Scientist: What is the target, and where does the binder sit?

Colleague: It is a type II secretion system GspG C-terminal domain-containing protein from a Candidatus Saccharibacteria bacterium. Our nanobody sits against helices and the neighbouring loops and strands. Structures and outcomes here, including every claim about binding, are computed rather than measured.

Scientist: The target sequence is: MVFIALPALQRNQRDTQRKNDLNRELTAVRNYQANNKNQVPTGNWRVIFASYLNPDNNSEFKDPDGSDYDFSGTNYTAANGEYIRKRKHDNGQSLIIVYWGASCGEGKLQQKQGNNSIALSMTLDGGGVYCVNN

The starting nanobody, numbered sequentially along its chain, is: QVQLQESGGGLVQPGGSLRLSCAASGSDGDFVGMGWYRQTPGNQRELVATITVNNAKNYADSLKGRFTISRENAENTVYLQMNSLKPEDTAIYYCKYTTLTRGGRLENYWGQGTQVTVSS

Predicted starting complex, target first:
């Protein structure tokens, strides 16, 4: 059994929520695709997915630090195949990065062709990047 | 304070057409979508049609092909074109306006309703 100090446990709990929230976002993307001819939408994702994420106001979708999530889009080529390692937008909102034409890989993105191929990532407090893809 | 102004209801003969409109003012939060619901006496409000910020449209299955929802670009105004009206479409039609506030909370606003009566 490994001893874990209380601050490390709290940090792990915050990052666990972040991973869960990113999976909720991926599920919302997949549900949107099912309703929209397999298309992944462009535009303001915070607003577009609001009804998928919190339809009855019973399941908040915000960072454990109390900030709202902000979505920032890029693609495999513009990112040079690398994960963006920024947790916060300059406005204080917590970043979720959307990579078009990409899937998740160990340490770096993988290129994936297709108009509706996306990867989503968050930078974690405990270090590293958590990534999911459709 | 959000205000919804509904118009376009009235009396029409079977087979006729009406166009409802709803204008929202006094914005609160980010626009998510607008829609129309209807209610007959003794029943719950039921979905007629919705339209979202990215123009995704949804209709009740029973109304397929007869009703069309649209909205003005950059305006918080939604329209419902109702064609081939039947007596069973007689109802109070309510506009719904939905915004997104902090923490991912949805806020819903309802109009006062406009009566549609389909009768000879």
């Amino acid at each position: 059994m490994v001893f874990i100090a209380l601050p490390a446990l709290q940090r792990n709990q915050r990052d666990t929520q972040r991973k869960n929230d990113l999976n909720r976002e991926l599920t919302a993307v997949r549900n949107y695709q099912a309703n929209n001819k397999n298309q992944v939408p462009t535009g303001n994702w915070r607003v577009i997915f609001a009804s998928y994420l919190n339809p009855d106001n019973n399941s908040e979708f915000k960072d454990p630090d109390g900030s709202d999530y902000d979505f920032s889009g890029t693609n495999y080529t513009a990112a040079n195949g690398e994960y963006i390692r920024k947790r916060k937008h300059d406005n204080g909102q917590s970043l979720i990065i959307v990579y078009w034409g990409a899937s998740c890989g160990e340490g770096k993105l993988q290129q994936k062709q297709g108009n509706n191929s996306i990867a989503l990532s968050m930078t974690l407090d405990g270090g590293g990047v958590y990534c999911v893809n459709n | 304070q959000v205000q919804l102004q509904e118009s376009g209801g009235g009396l029409v003969q079977p087979g006729g057409s009406l166009r409802l409109s709803c204008a929202a003012s006094g914005s609160d939060g980010d626009f998510v979508g607008m829609g129309w619901y209807r209610q007959t006496p003794g029943n719950q409000r039921e979905l007629v049609a919705t339209i979202t910020v990215n123009n995704a449209k949804n209709y009740a299955d029973s109304l397929k092909g007869r009703f069309t929802i649209s909205r003005e670009n950059a305006e918080n105004t939604v329209y419902l074109q109702m064609n081939s009206l039947k007596p069973e479409d007689t109802a109070i039609y309510y506009c719904k306006y939905t915004t997104l506030t902090r923490g991912g909370r949805l806020e819903n606003y309802w109009g006062q309703g406009t009566q549609v009566t389909v009768s000879s």

Edits always name binder residues. What does N55→K in CDR2 do?

Colleague: The design ranks about the same, so we keep the starting sequence. Neither asparagine nor lysine holds a steady contact with the target.

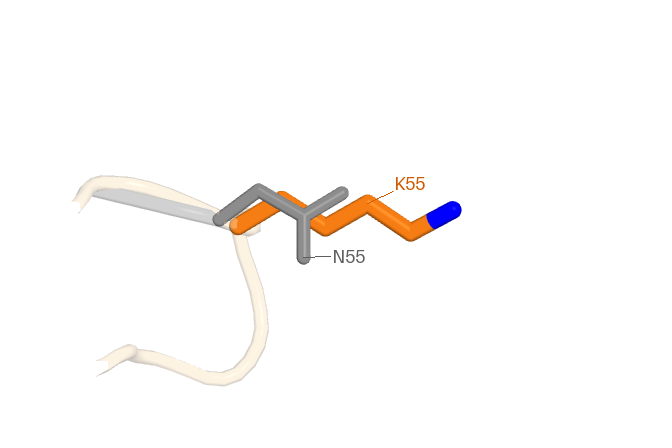
Close-up of N55→K, with the old side chain gray, the new one orange, and no target residue (blue in these views) near enough to draw. Throughout, dashed lines are the polar contacts of just the one model drawn; some don't hold up in repeat predictions, and the text doesn't count them.

Scientist: And D30→Q/A56→P/G104→Y?

Colleague: This is expected to enhance affinity and becomes the best design so far. In CDR3, Y104 keeps glycine's backbone hydrogen bond to target N54, adds a ring against target R46, A50, L53, F61 and Y69, and hydrogen-bonds to Y69's backbone. In CDR1, Q30 trades a salt bridge with target R46 for a hydrogen bond, while CDR2's P56 has no lasting contact. Filling that largely hydrophobic patch plausibly helps, though the replacements come together.

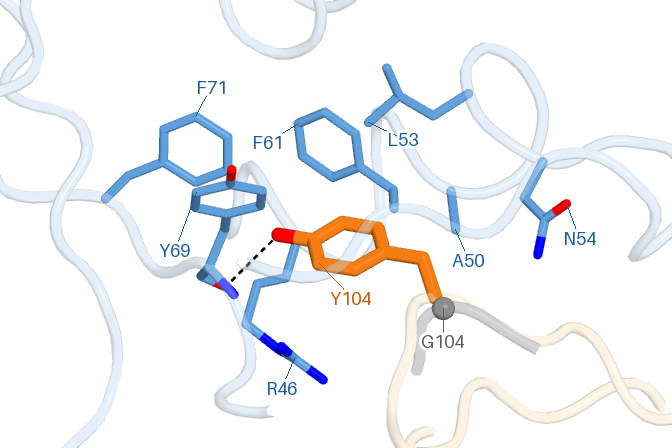
G104→Y among target R46, A50, L53, N54, F61 and Y69.

Scientist: What about N54→G/N55→K in CDR2?

Colleague: It ranks higher, and both replacements carry forward. Binder N54 rested on target I48, whereas G54 hydrogen-bonds through its backbone to target N36 and Y52. K55 now lies against target S51 and Y52, and binder V53 and P56 reach target I48 and N35, although Q30 and Y104 lose hydrogen bonds. Lysine alone changed little earlier, so glycine may let the loop settle where lysine becomes useful.

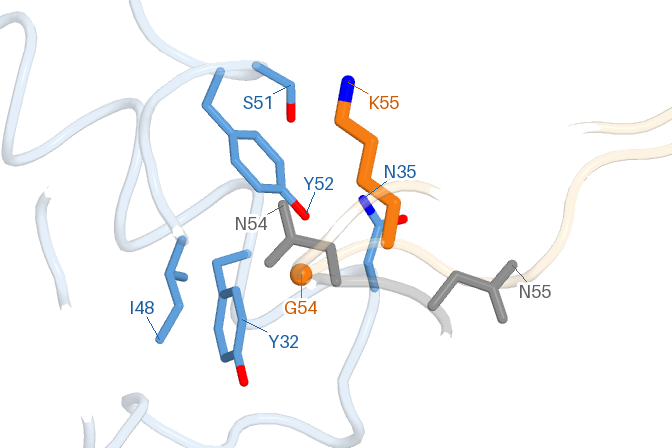
N54→G/N55→K beside target Y32, N35, I48, S51 and Y52.

Scientist: How does Y104→R fare?

Colleague: It ranks far lower, with no reliable binding pose predicted. Arginine probably replaces the ring poorly against target A50, L53 and F61, and would bring positive charge near target R46.

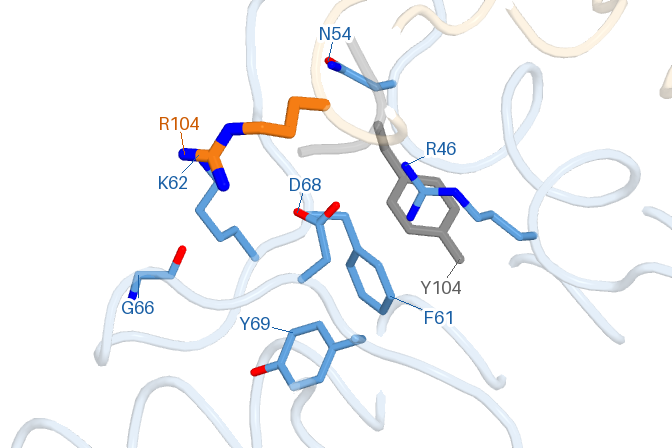
Y104→R overlaid on the earlier pose, near target R46, F61, K62 and D68.

Scientist: And Q30→Y/T101→E?

Colleague: That pair is expected to reduce affinity. Y30 leans on target V47 just as glutamine did, while E101 in CDR3 loses threonine's faint contact with target R46 and forms no salt bridge. Binder G103 also loses its backbone hydrogen bond to target F61, which may account for the drop.

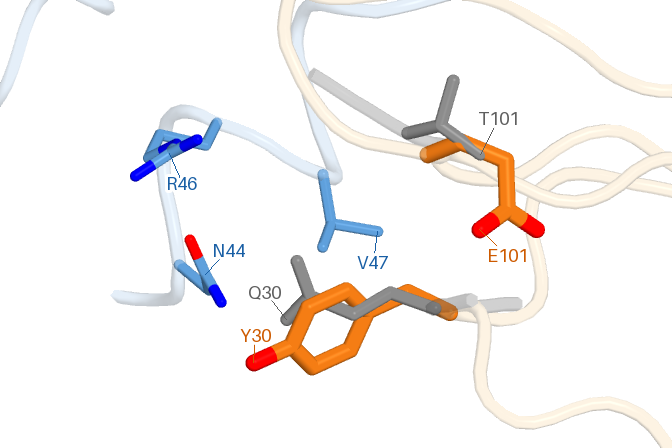
Q30→Y/T101→E near target N44, R46 and V47.

Scientist: What happens with G103→V?

Colleague: The design ranks lower. Glycine's backbone hydrogen-bonds to target F61 and D68, but valine merely brushes target K62. Neighbouring Y104 also loses its hold on target L53 and N54. A side chain here seems to obstruct the loop's close approach.

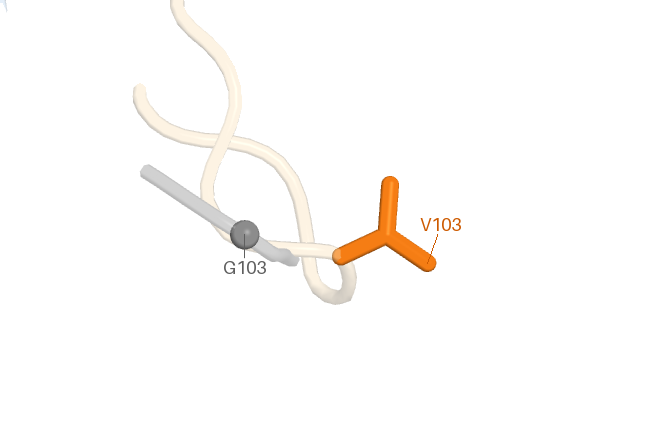
G103→V with the old binder overlaid on the new pose and no target residue near enough to draw.

Scientist: And G103→L?

Colleague: Predicted affinity falls sharply, and the model finds no convincing pose. The bulkier leucine presumably has even less room where glycine's backbone meets the target.

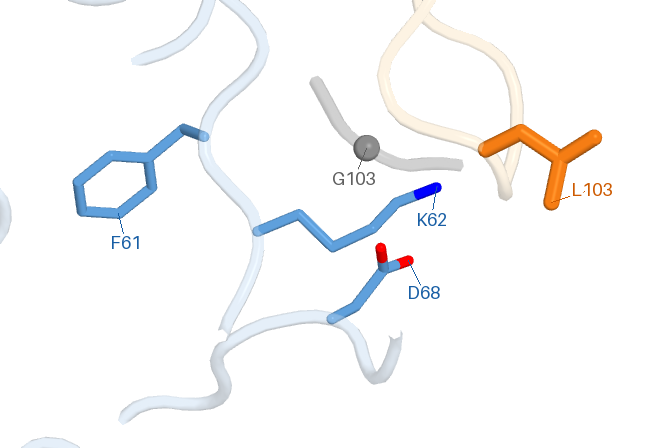
G103→L overlaid on the earlier pose, beside target F61, K62 and D68.

Scientist: What does Y104→W do?

Colleague: The ranking is essentially unchanged, so tyrosine stays. Tryptophan keeps its contacts, reaches target F49, D68 and F71, and hydrogen-bonds to target Y69's backbone. Meanwhile, binder K55 shifts from target S51 and Y52 to N35, which P56 leaves. Gains in CDR3 may be offset in CDR2.

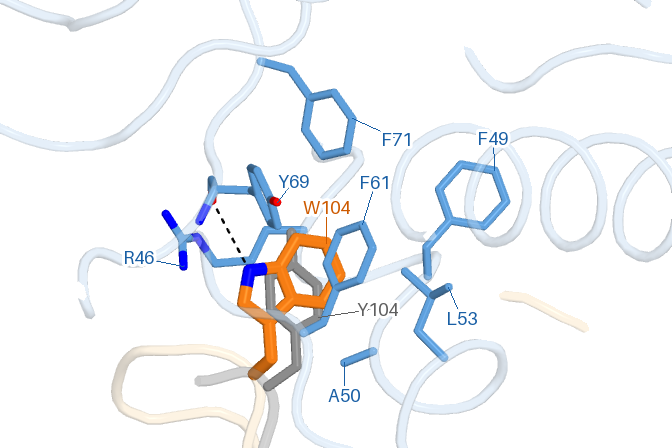
Y104→W among target R46, F49, A50, L53, F61 and F71.

Scientist: How about P56→S/Y104→L?

Colleague: A large reduction in affinity is expected, with no dependable pose. Serine removes the rigid proline resting on target N35, and leucine lacks tyrosine's flat ring and hydroxyl. Either loss could matter.

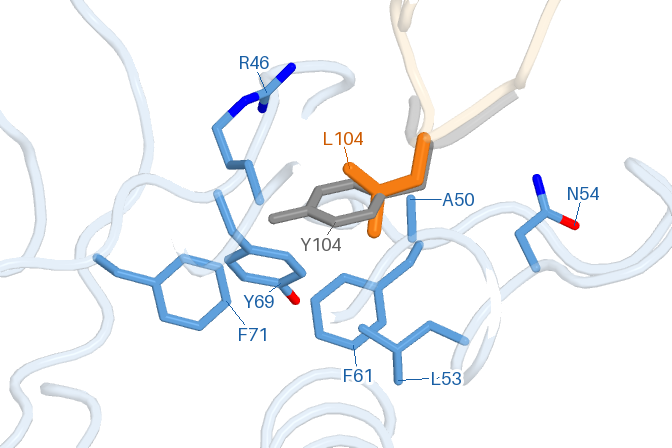
Y104→L among target R46, A50, L53, F61 and Y69.

Scientist: And K55→M/R102→E/L106→V?

Colleague: This ranks much lower and cannot be placed confidently. Previously, K55 lay on target S51 and Y52, R102 grazed target D68, and L106's backbone hydrogen-bonded to target N57. Glutamate could repel D68, but the replacements aren't tested separately.

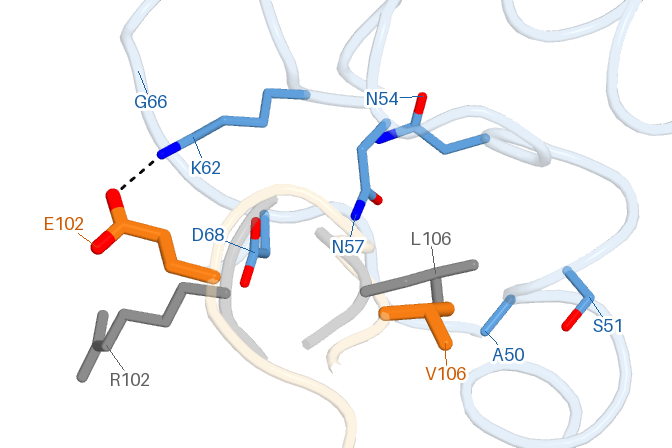
L106→V and R102→E near target A50, N57, K62 and D68.

Scientist: What about R102→K/Y104→W?

Colleague: Affinity is expected to stay about level, and neither replacement is kept. K102 skims target R46 instead of D68, while tryptophan repeats its broader packing and the CDR2 shift. Since tryptophan alone ranks similarly, lysine appears tolerated.

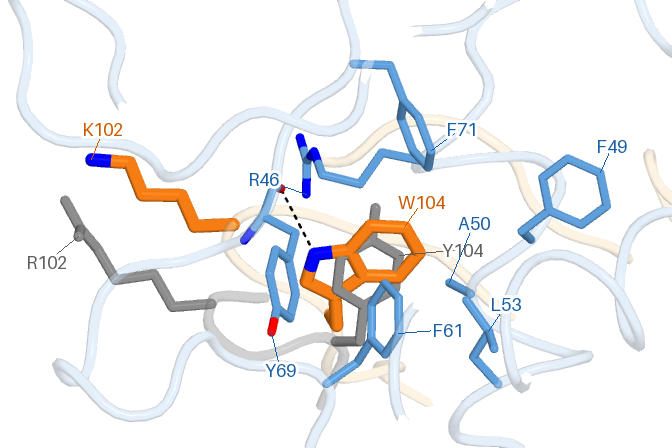
Y104→W/R102→K with target R46, F49, A50, L53, F61 and F71.

Scientist: And F31→N in CDR1?

Colleague: It ranks higher, giving a new best design so far. Both side chains only graze target V47, so local contacts don't explain the gain. Elsewhere, Y104 regains its hydrogen bond to target Y69's backbone and L106 settles against target N57, while Q30 and L100 lose packing on target V47 and A50, respectively. The effect may be indirect.

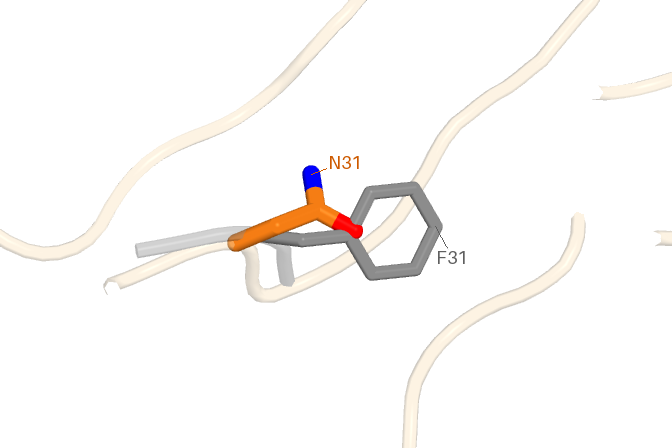
F31→N, with no target residue near enough to draw.

Scientist: What does V53→N do in CDR2?

Colleague: It is expected to reduce affinity. Valine nestles against target V47 and I48, whereas asparagine only brushes them, along with S51 and Y52. Binder L106 also loses its packing on target N57. A polar amide likely suits those greasy side chains poorly.

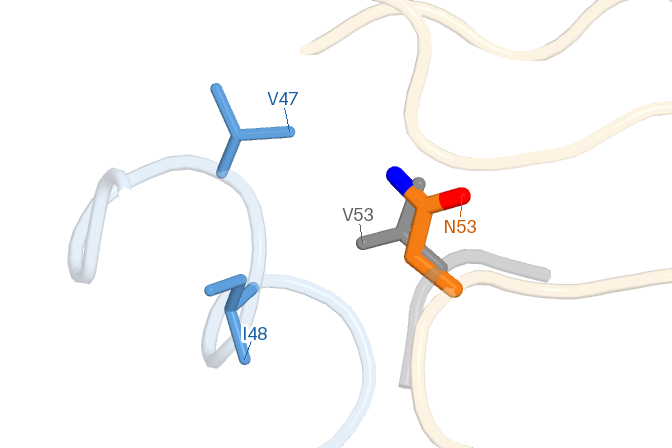
V53→N beside target V47 and I48.

Scientist: And Q30→Y/L106→E?

Colleague: The ranking drops steeply, and no trustworthy pose emerges. Q30 had only faint contact with target R46 and V47, while L106 packed against and hydrogen-bonded to target N57. Charge at 106 may be unwelcome, but Y30 has now appeared in another lower-ranking pair, so blame remains uncertain.

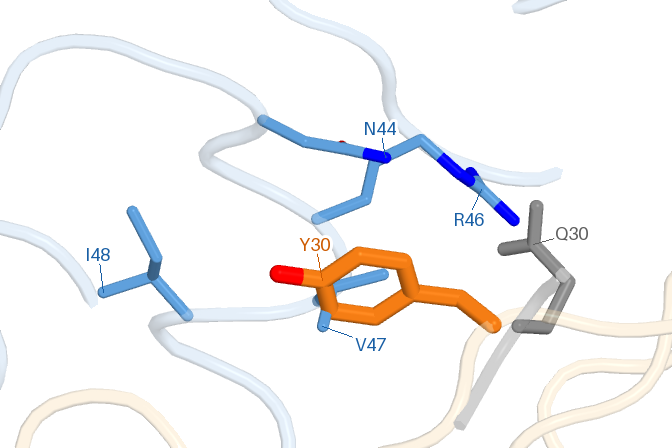
Q30→Y overlaid on the earlier pose, near target N44, R46, V47 and I48.

Scientist: How does G54→W/L100→F/Y104→H fare?

Colleague: It ranks far lower, without a credible pose. Tryptophan could crowd the backbone approach to target N36 and Y52, phenylalanine adds bulk against target R46 and V47, and histidine offers the hydrophobic patch a smaller, more polar ring. Any of these might be responsible.

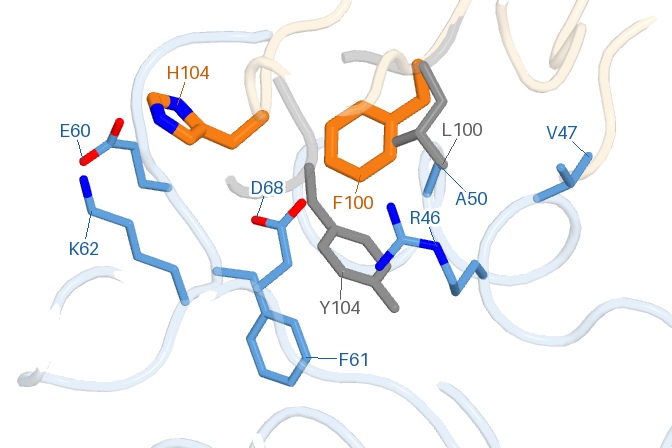
Y104→H and L100→F overlaid on the earlier pose, near target R46, V47, A50 and F61.

Scientist: And G103→R/R105→Y/L106→G?

Colleague: These are expected to reduce affinity greatly. R103 forms a salt bridge with target D68, but sits near positively charged target K62 and loses glycine's backbone hydrogen bonds. Position 105 moves from target E60 to N57, G106 keeps only the backbone bond to N57, and Y104 loses its bond to target Y69. This fits the earlier results at 103, without isolating that position.

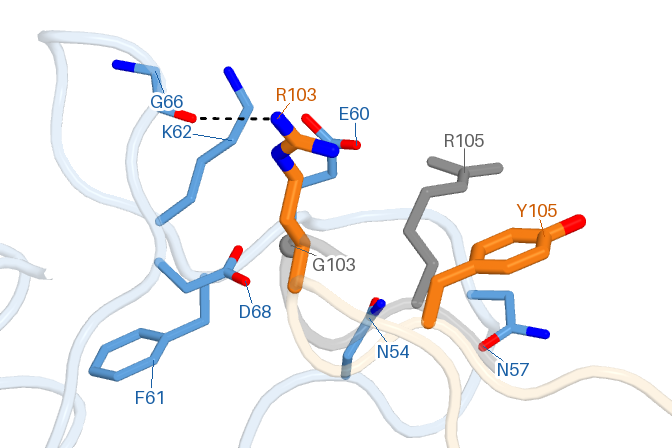
G103→R and R105→Y near target N57, E60, F61, K62 and D68.

Scientist: Which design is best overall?

Colleague: The one carrying D30→Q/F31→N/N54→G/N55→K/A56→P/G104→Y. It ranks far higher than the start and has a confidently predicted interface.

Its sequence is: QVQLQESGGGLVQPGGSLRLSCAASGSDGQNVGMGWYRQTPGNQRELVATITVGKPKNYADSLKGRFTISRENAENTVYLQMNSLKPEDTAIYYCKYTTLTRGYRLENYWGQGTQVTVSS

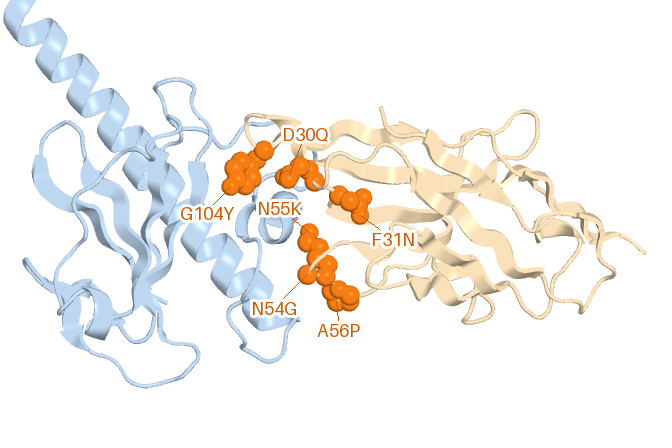
The whole final complex, with the target pale blue, the binder pale orange and side chains differing from the start as orange spheres.

Scientist: So what does this target want from a binder?

Colleague: The predictions favor a large aromatic, tyrosine or tryptophan, at binder 104, against target R46, A50, L53 and F61. Beside it, they favor glycine at 103, whose backbone bonds to target F61 and D68. In CDR2, they favor hydrophobic V53 on target V47 and I48, with G54, K55 and P56 fitting along target N35, N36, S51 and Y52.

Binder L100, R102, R105 and L106 complete the modelled interface, though their individual importance is less certain, and asparagine is preferred to phenylalanine at 31. The predictions argue against added bulk at 103, arginine at 104 and a polar amide at 53. Leucine or histidine at 104 also looks risky, though both appear only alongside other replacements.